Interviewer: The chemical problem is a target surface that mixes an exposed strand edge, greasy helix faces and charged side chains. How does a small binder satisfy them together?

The target is bacterial 3-dehydroquinate dehydratase: MKKILVLNGPNLNKLGLREPEVYGSATLHDLEMMLANALPDLKFEFVQSNHEGTLIDALQQAEQNGFDGIIANFGGFSHTSVAILDALKLVSLPKVEVHFSNIHAREEFRERSLTAREMDGVIAGFGADSYLLGVLAVQSLLEKRAGKE

The starting minibinder is: MIDFEVEELDDDRIRFRFSKDDGKDQFIEFRTNEDDDGDDDENILRLFKVLFEVVLDGDDADDDDDLDELAEELLERFKAFAR

This is the structural model for those sequences.
Amino acid sequence: MKKILVLNGPNLNKLGLREPEVYGSATLHDLEMMLANALPDLKFEFVQSNHEGTLIDALQQAEQNGFDGIIANFGGFSHTSVAILDALKLVSLPKVEVHFSNIHAREEFRERSLTAREMDGVIAGFGADSYLLGVLAVQSLLEKRAGKE
Amino acid sequence: MIDFEVEELDDDRIRFRFSKDDGKDQFIEFRTNEDDDGDDDENILRLFKVLFEVVLDGDDADDDDDLDELAEELLERFKAFAR
Repeated sequence: MKKILVLNGPNLNKLGLREPEVYGSATLHDLEMMLANALPDLKFEFVQSNHEGTLIDALQQAEQNGFDGIIANFGGFSHTSVAILDALKLVSLPKVEVHFSNIHAREEFRERSLTAREMDGVIAGFGADSYLLGVLAVQSLLEKRAGKE
Repeated sequence: MIDFEVEELDDDRIRFRFSKDDGKDQFIEFRTNEDDDGDDDENILRLFKVLFEVVLDGDDADDDDDLDELAEELLERFKAFAR
């Protein structure tokens, strides 16, 4: 059974509580339920942290902790964190970055995500469904790796 | 028919951008591999079909034929870029 790590960076523990006109009213718990219901054959582990080092540790340990792929929303760190970017270079698992991105989706700062350069894909602007689409992208990458043909 | 823009980024990335009325665009971006054979069209097609269900806001399920055509069009554009 495939096991997916879902990382959420700073302030995402307030999802559904602030700016619902921007981010919607879904909480992180609602996201966990949505993914589990949509993809019952996968196992998910969710980690949210406002701390860069916690996210880096999770990235570094993902393969040895038995994860097969990674979905990450690094929040504001996606634009600023060289440390997370460098940690991503160490990760060989399929990894896809996701964003809700409803306020500044067209602004260049979103299109110039620093961490995106090391990701296998980026999905933005679909609200909570960005995570679902991200997991589907990871599944595609996993099947390509497993396909020896 | 849904309109989307295809953008080439950093020589090895393709982005499909879907415009919204409020100017808050949606996009999905892939890193293209300069590799070999990994063209599992079924998985990419499935992803595009789910993408269009989300973009169309789950409008009546009777649009399956339209979703298949849209997803195949997106897949053809993805394959043309990856070549």

Designer: It pairs its third strand with the target's Val122 and Ala124, and lays its first helix against the target's Phe126, Leu133 and Leu136. All structures and binding outcomes here are computed, not measured. Swaps are always in the binder, and the partners they touch are the target's. Each mutant is compared with the parent, the best design so far.

Interviewer: Take Arg13→Lys + Arg15→Leu + Asn43→His + Leu51→Phe. Neither arginine has a steady partner, Asn43 touches Ser140 and hydrogen-bonds to Glu143, and Leu51 rests on Phe126 and Leu133.

Designer: The mutant badly underperforms in silico, with no reliable placement on the target. Phenylalanine may crowd the helix face, but no single swap can be blamed.

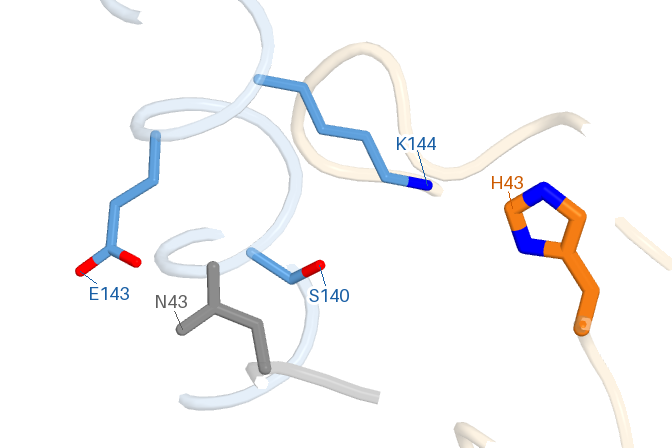
Asn43→His, overlaid on the parent's pose near Ser140, Glu143 and Lys144, with the old side chain gray, the new one orange and target residues blue. Each close-up shows one of several predicted models, with close polar atoms joined by dashes; some don't hold up in repeat predictions, and the text doesn't count them.

Interviewer: What about Arg15→Ala + Val54→Thr? Val54 lies against Phe126 and Asp129.

Designer: Computed binding goes down. Threonine keeps both partners and hydrogen-bonds to Asp129, while the binder's Lys24 loses Ile103. An added hydrogen bond doesn't guarantee a net gain.

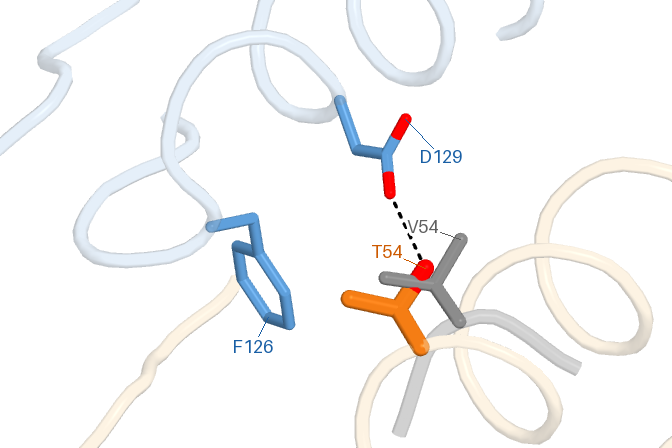
Val54→Thr beside the target's Phe126 and Asp129.

Interviewer: And Ile44→Arg, where isoleucine grazes Ser140 and Lys144?

Designer: The modelled interface holds steady. Arginine sits near the like-charged Lys144, a repulsion that water may soften at this peripheral spot.

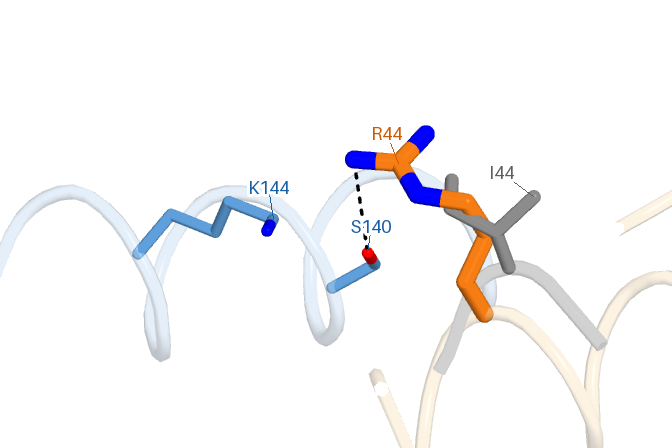
Ile44→Arg near the target's Ser140 and Lys144.

Interviewer: Arg13→Tyr + Asp40→Ser? Arg13 has no lasting contact, and Asp40, in a loop, brushes Lys144.

Designer: That is expected to reduce affinity, and the binder's position becomes uncertain. Losing a negative charge near Lys144 could matter, but such sparse contacts explain little.

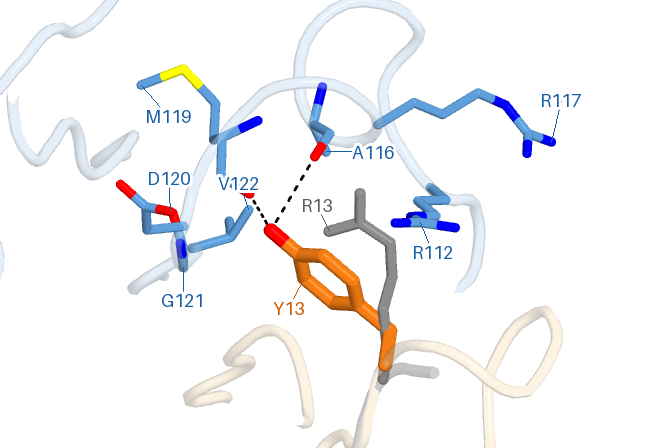
Arg13→Tyr near the target's Arg112, Ala116, Arg117 and Asp120.

Interviewer: Glu29→Ile + Arg31→Lys sits on the pairing strand. Glu29 pairs backbones with Val122, and Arg31 with Asp120, while also hydrogen-bonding to Arg117's backbone.

Designer: The modelled interaction gets weaker, leaving no dependable pose. Lysine may be unable to reproduce arginine's hydrogen bonding, though isoleucine could also contribute.

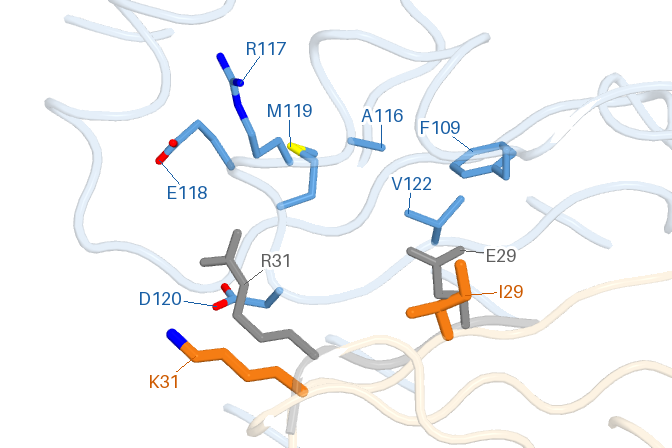
Glu29→Ile + Arg31→Lys with the target's Arg117, Asp120 and Val122.

Interviewer: Then Arg15→Lys + Glu29→Ser, changing the unengaged arginine and that same partner of Val122?

Designer: Computed binding is essentially unchanged. Serine stops packing against Val122 but retains the backbone bond, suggesting that the main chain matters most here.

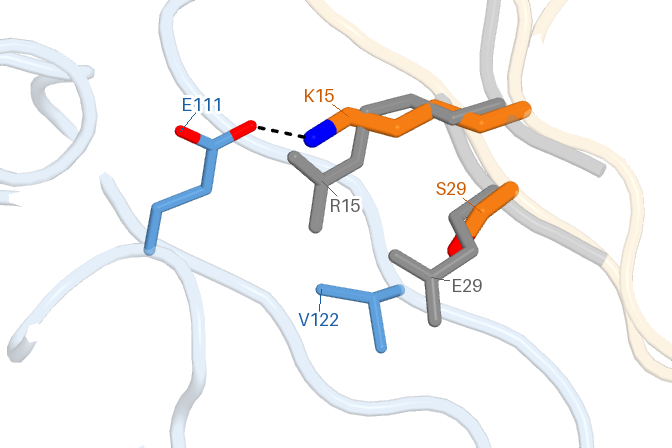
Arg15→Lys + Glu29→Ser with the target's Glu111 and Val122.

Interviewer: How does Val54→Pro fare, at the contact with Phe126 and Asp129?

Designer: It underperforms in silico and finds no trustworthy pose. Proline lacks an amide hydrogen and probably distorts the helix.

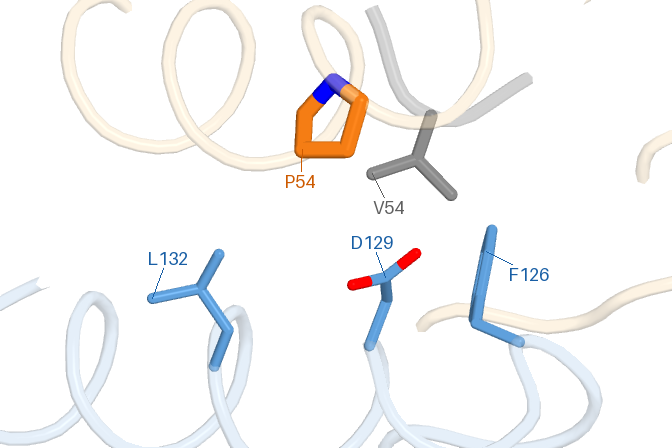
Val54→Pro, overlaid on the parent's pose near the target's Phe126, Asp129 and Leu132.

Interviewer: Met1→Gly + Asp25→Val? Met1 has no steady partner, and Asp25 skims Ala105, Arg106 and Gly125.

Designer: The modelled interface improves, making this the parent. Valine lightly touches Asn102, Ile103, Ala105, Ala124 and Gly125. It favors strands and is easier to bury than aspartate, which may help, although its effect isn't separated from glycine's.

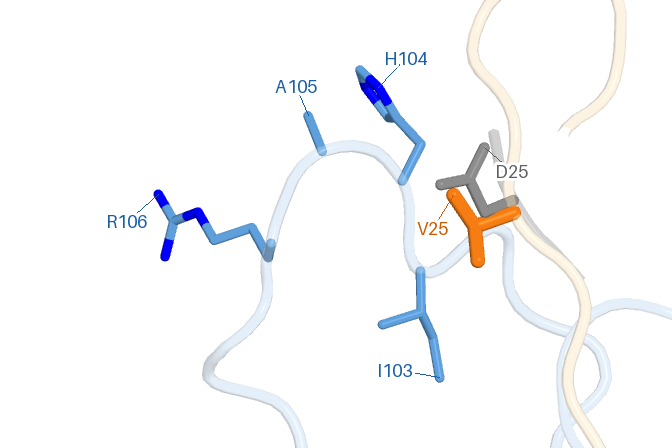
Asp25→Val beside the target's Ile103, His104, Ala105 and Arg106.

Interviewer: Consider Phe27→Arg. The ring covers Phe109, Val122 and Ala124, and its backbone pairs with Ala124.

Designer: Computed binding goes down sharply, with no credible docking arrangement. A charged side chain is probably a poor cover for this hydrophobic patch.

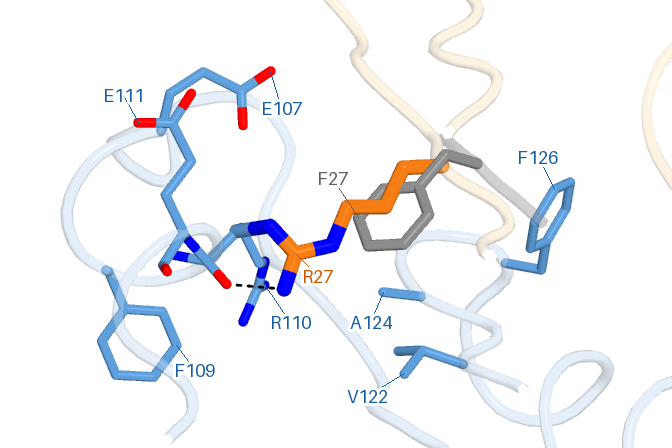
Phe27→Arg near the target's Phe109, Val122 and Ala124.

Interviewer: Now Arg15→Glu + Gly23→Asn + Asn43→Gln + Val54→Phe. Arg15 here brushes Phe109 and Arg110, Gly23 brushes Ala105, Asn43 meets Ser140 and Glu143, and Val54 meets Phe126 and Asp129.

Designer: The modelled interface deteriorates greatly. Glu15 forms a salt bridge with Arg110 and Gln43 keeps the Glu143 bond, but Asn23 has no steady contact and Phe54 trades Phe126 for Leu132. The ring may be too bulky, though the cause isn't isolated.

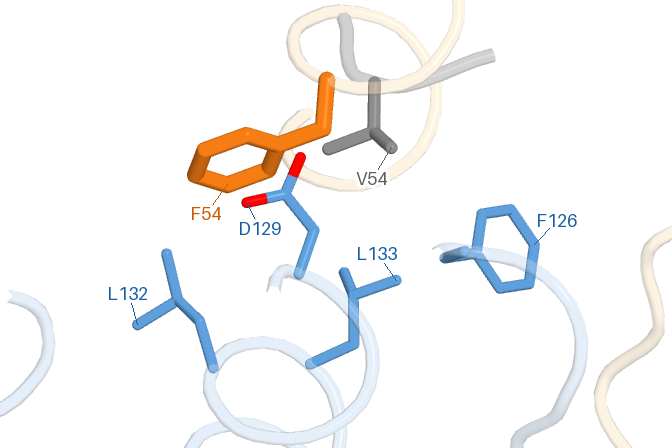
Val54→Phe among the target's Phe126, Asp129, Leu132 and Leu133.

Interviewer: What of Asn33→Asp, a loop residue just within reach of Lys144?

Designer: Predicted binding stays about level. Aspartate finds no stable partner, and helix contacts shift from the binder's Val54 to Val55, apparently an even exchange.

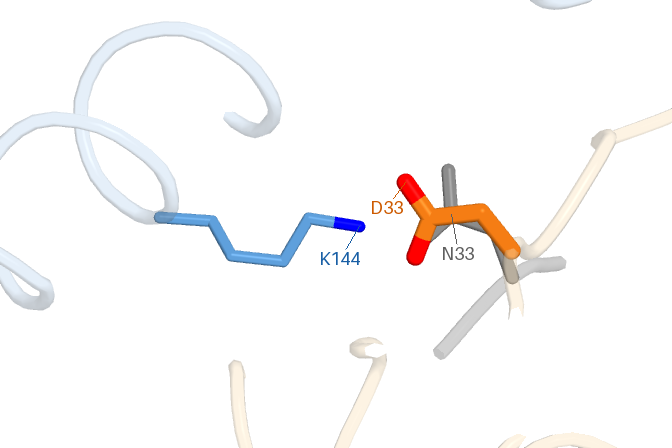
Asn33→Asp near the target's Lys144.

Interviewer: Phe27→Asn + Arg46→Met? Phe27 covers Phe109, Val122 and Ala124, and Arg46 hydrogen-bonds to Gln139.

Designer: The modelled interaction gets much weaker. Asn27 keeps the backbone bond but none of the packing, and Met46 loses Gln139. Together with the Arg27 result, this suggests position 27 needs hydrophobic bulk, though Met46 may share the blame.

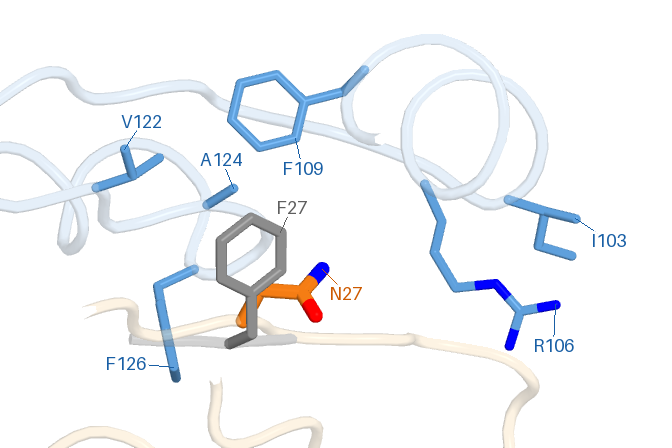
Phe27→Asn near the target's Ile103, Phe109, Val122 and Ala124.

Interviewer: And Gln26→Gly? Glutamine packs against Gly125 and Phe126 and hydrogen-bonds to Gly125's backbone.

Designer: This swap is expected to enhance affinity and is carried forward. Glycine makes only glancing contacts, but the binder's Arg15 and Arg17 now reach His104, and its Val25 reaches Phe126. Removing the side chain may let the sheet settle differently, outweighing losses such as Phe27's contact with Phe109.

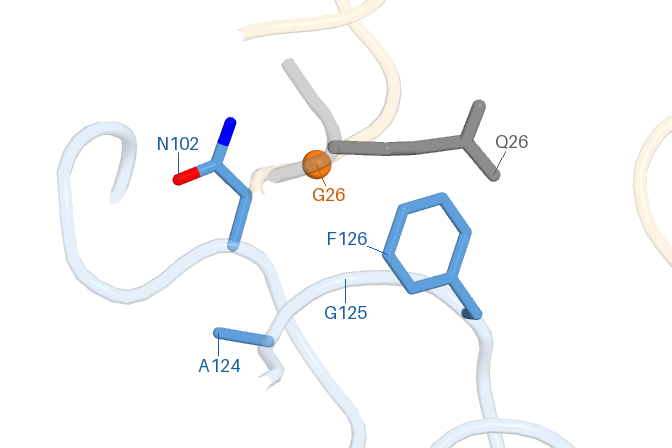
Gln26→Gly beside the target's Asn102, Ala124, Gly125 and Phe126.

Interviewer: Asp35→Gln + Asn43→Gln? Asp35 touches Lys148, and Asn43 touches Ser140 and bonds to Glu143.

Designer: Computed binding hardly moves. Gln35's backbone hydrogen-bonds to Lys148, while Gln43 keeps only Ser140, so the Glu143 bond looks dispensable.

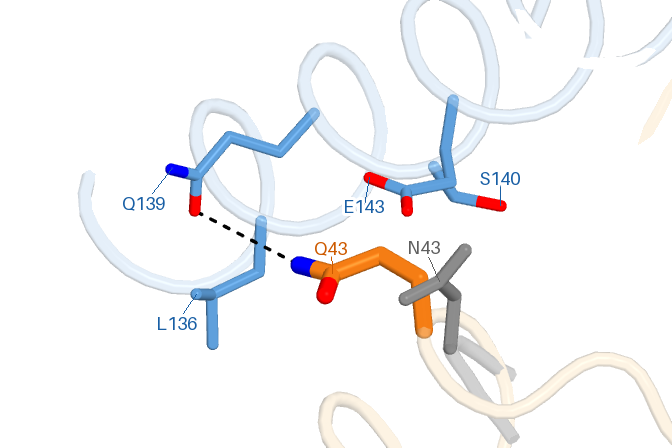
Asn43→Gln near the target's Leu136, Gln139, Ser140 and Glu143.

Interviewer: How about Glu5→Ser + Asn43→Met + Leu51→Ala + Val54→Thr? Glu5 and, in this parent, Val54 lack steady contacts. Asn43 meets Ser140 and Glu143, and Leu51 meets Phe126 and Leu133.

Designer: It outperforms the parent in silico and replaces it. Met43 lies along Gln139 and Ser140, Ala51 keeps both partners, and Thr54 touches Phe126 and hydrogen-bonds to Asp129. The binder's Phe18 regains Phe126, and its Val50 regains Leu133. Alanine may let the helix sit closer, but the credit is collective, and Thr54 also appeared in a losing mutant.

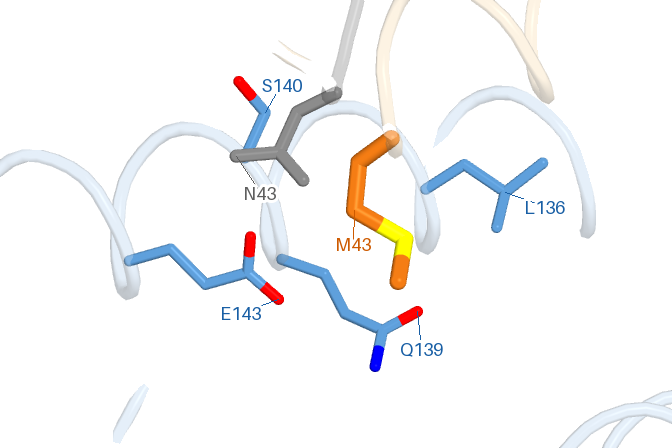
Asn43→Met near the target's Leu136, Gln139, Ser140 and Glu143.

Interviewer: What happens with Ala51→Val, against Phe126 and Leu133?

Designer: The modelled interface deteriorates. Valine keeps both contacts, but the binder's Phe18 loses Phe126. Its branched shape may disturb the packing in this parent, and it suits helices less than alanine does.

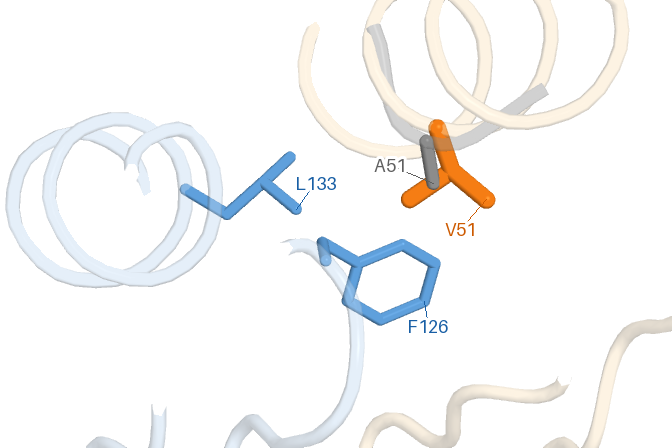
Ala51→Val against the target's Phe126 and Leu133.

Interviewer: And Lys24→Pro + Asn33→Asp? Lys24 skims Asn102, and Asn33 now has no steady partner.

Designer: This is expected to reduce affinity substantially. Asp33 gains a salt bridge with Lys148, yet the binder's Arg31, Ile44 and Arg46 lose packing. Asp33 alone was neutral in an earlier parent, so proline distorting the strand is the likelier cause.

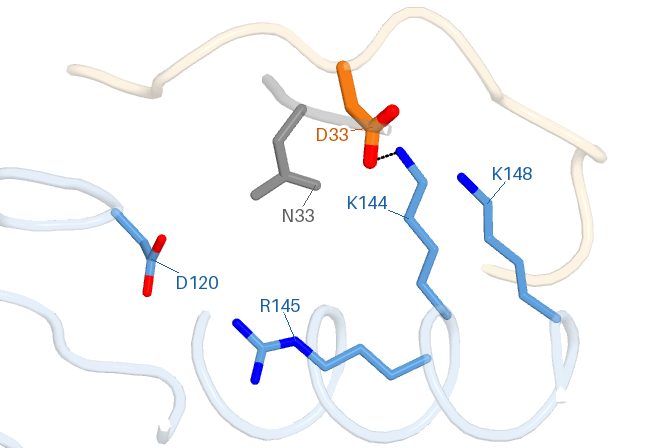
Asn33→Asp near the target's Asp120, Lys144, Arg145 and Lys148.

Interviewer: Which design comes out best overall?

Designer: The one carrying Met1→Gly + Glu5→Ser + Asp25→Val + Gln26→Gly + Asn43→Met + Leu51→Ala + Val54→Thr. It far outperforms the start in silico, with a confidently predicted interface.

Its sequence is: GIDFSVEELDDDRIRFRFSKDDGKVGFIEFRTNEDDDGDDDEMILRLFKVAFETVLDGDDADDDDDLDELAEELLERFKAFAR

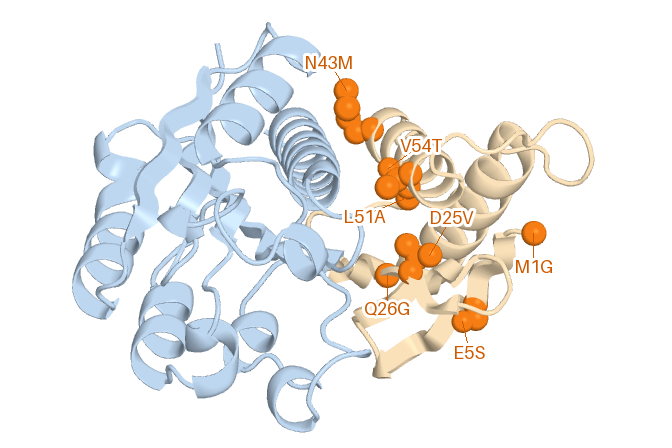
The final complex, with the target pale blue, the binder pale orange and side chains that differ from the start as orange spheres.

Interviewer: So what does this target want from a binder?

Designer: The predictions favor a strand whose positions 27, 29 and 31 pair with the target's Ala124, Val122 and Asp120. They favor a large hydrophobic ring at 27 and glycine at 26, with valine at 25 and arginine at 31 supported less directly. Position 29 tolerates a small polar residue.

On the helix, they favor hydrophobic Leu47 and Val50 against the target's Leu133, and compact Ala51 against its Phe126, accompanied by Met43 and by Thr54 bonding to the target's Asp129. In the final model, the binder's Asp36 and Asp41 also meet the target's Lys144.

They disfavor polar or charged residues at 27, valine in place of Ala51, proline in the contacting helix and probably in the strand, and possibly aromatic bulk at 51 or 54. An extra salt bridge at the rim is not predicted to make up for lost packing.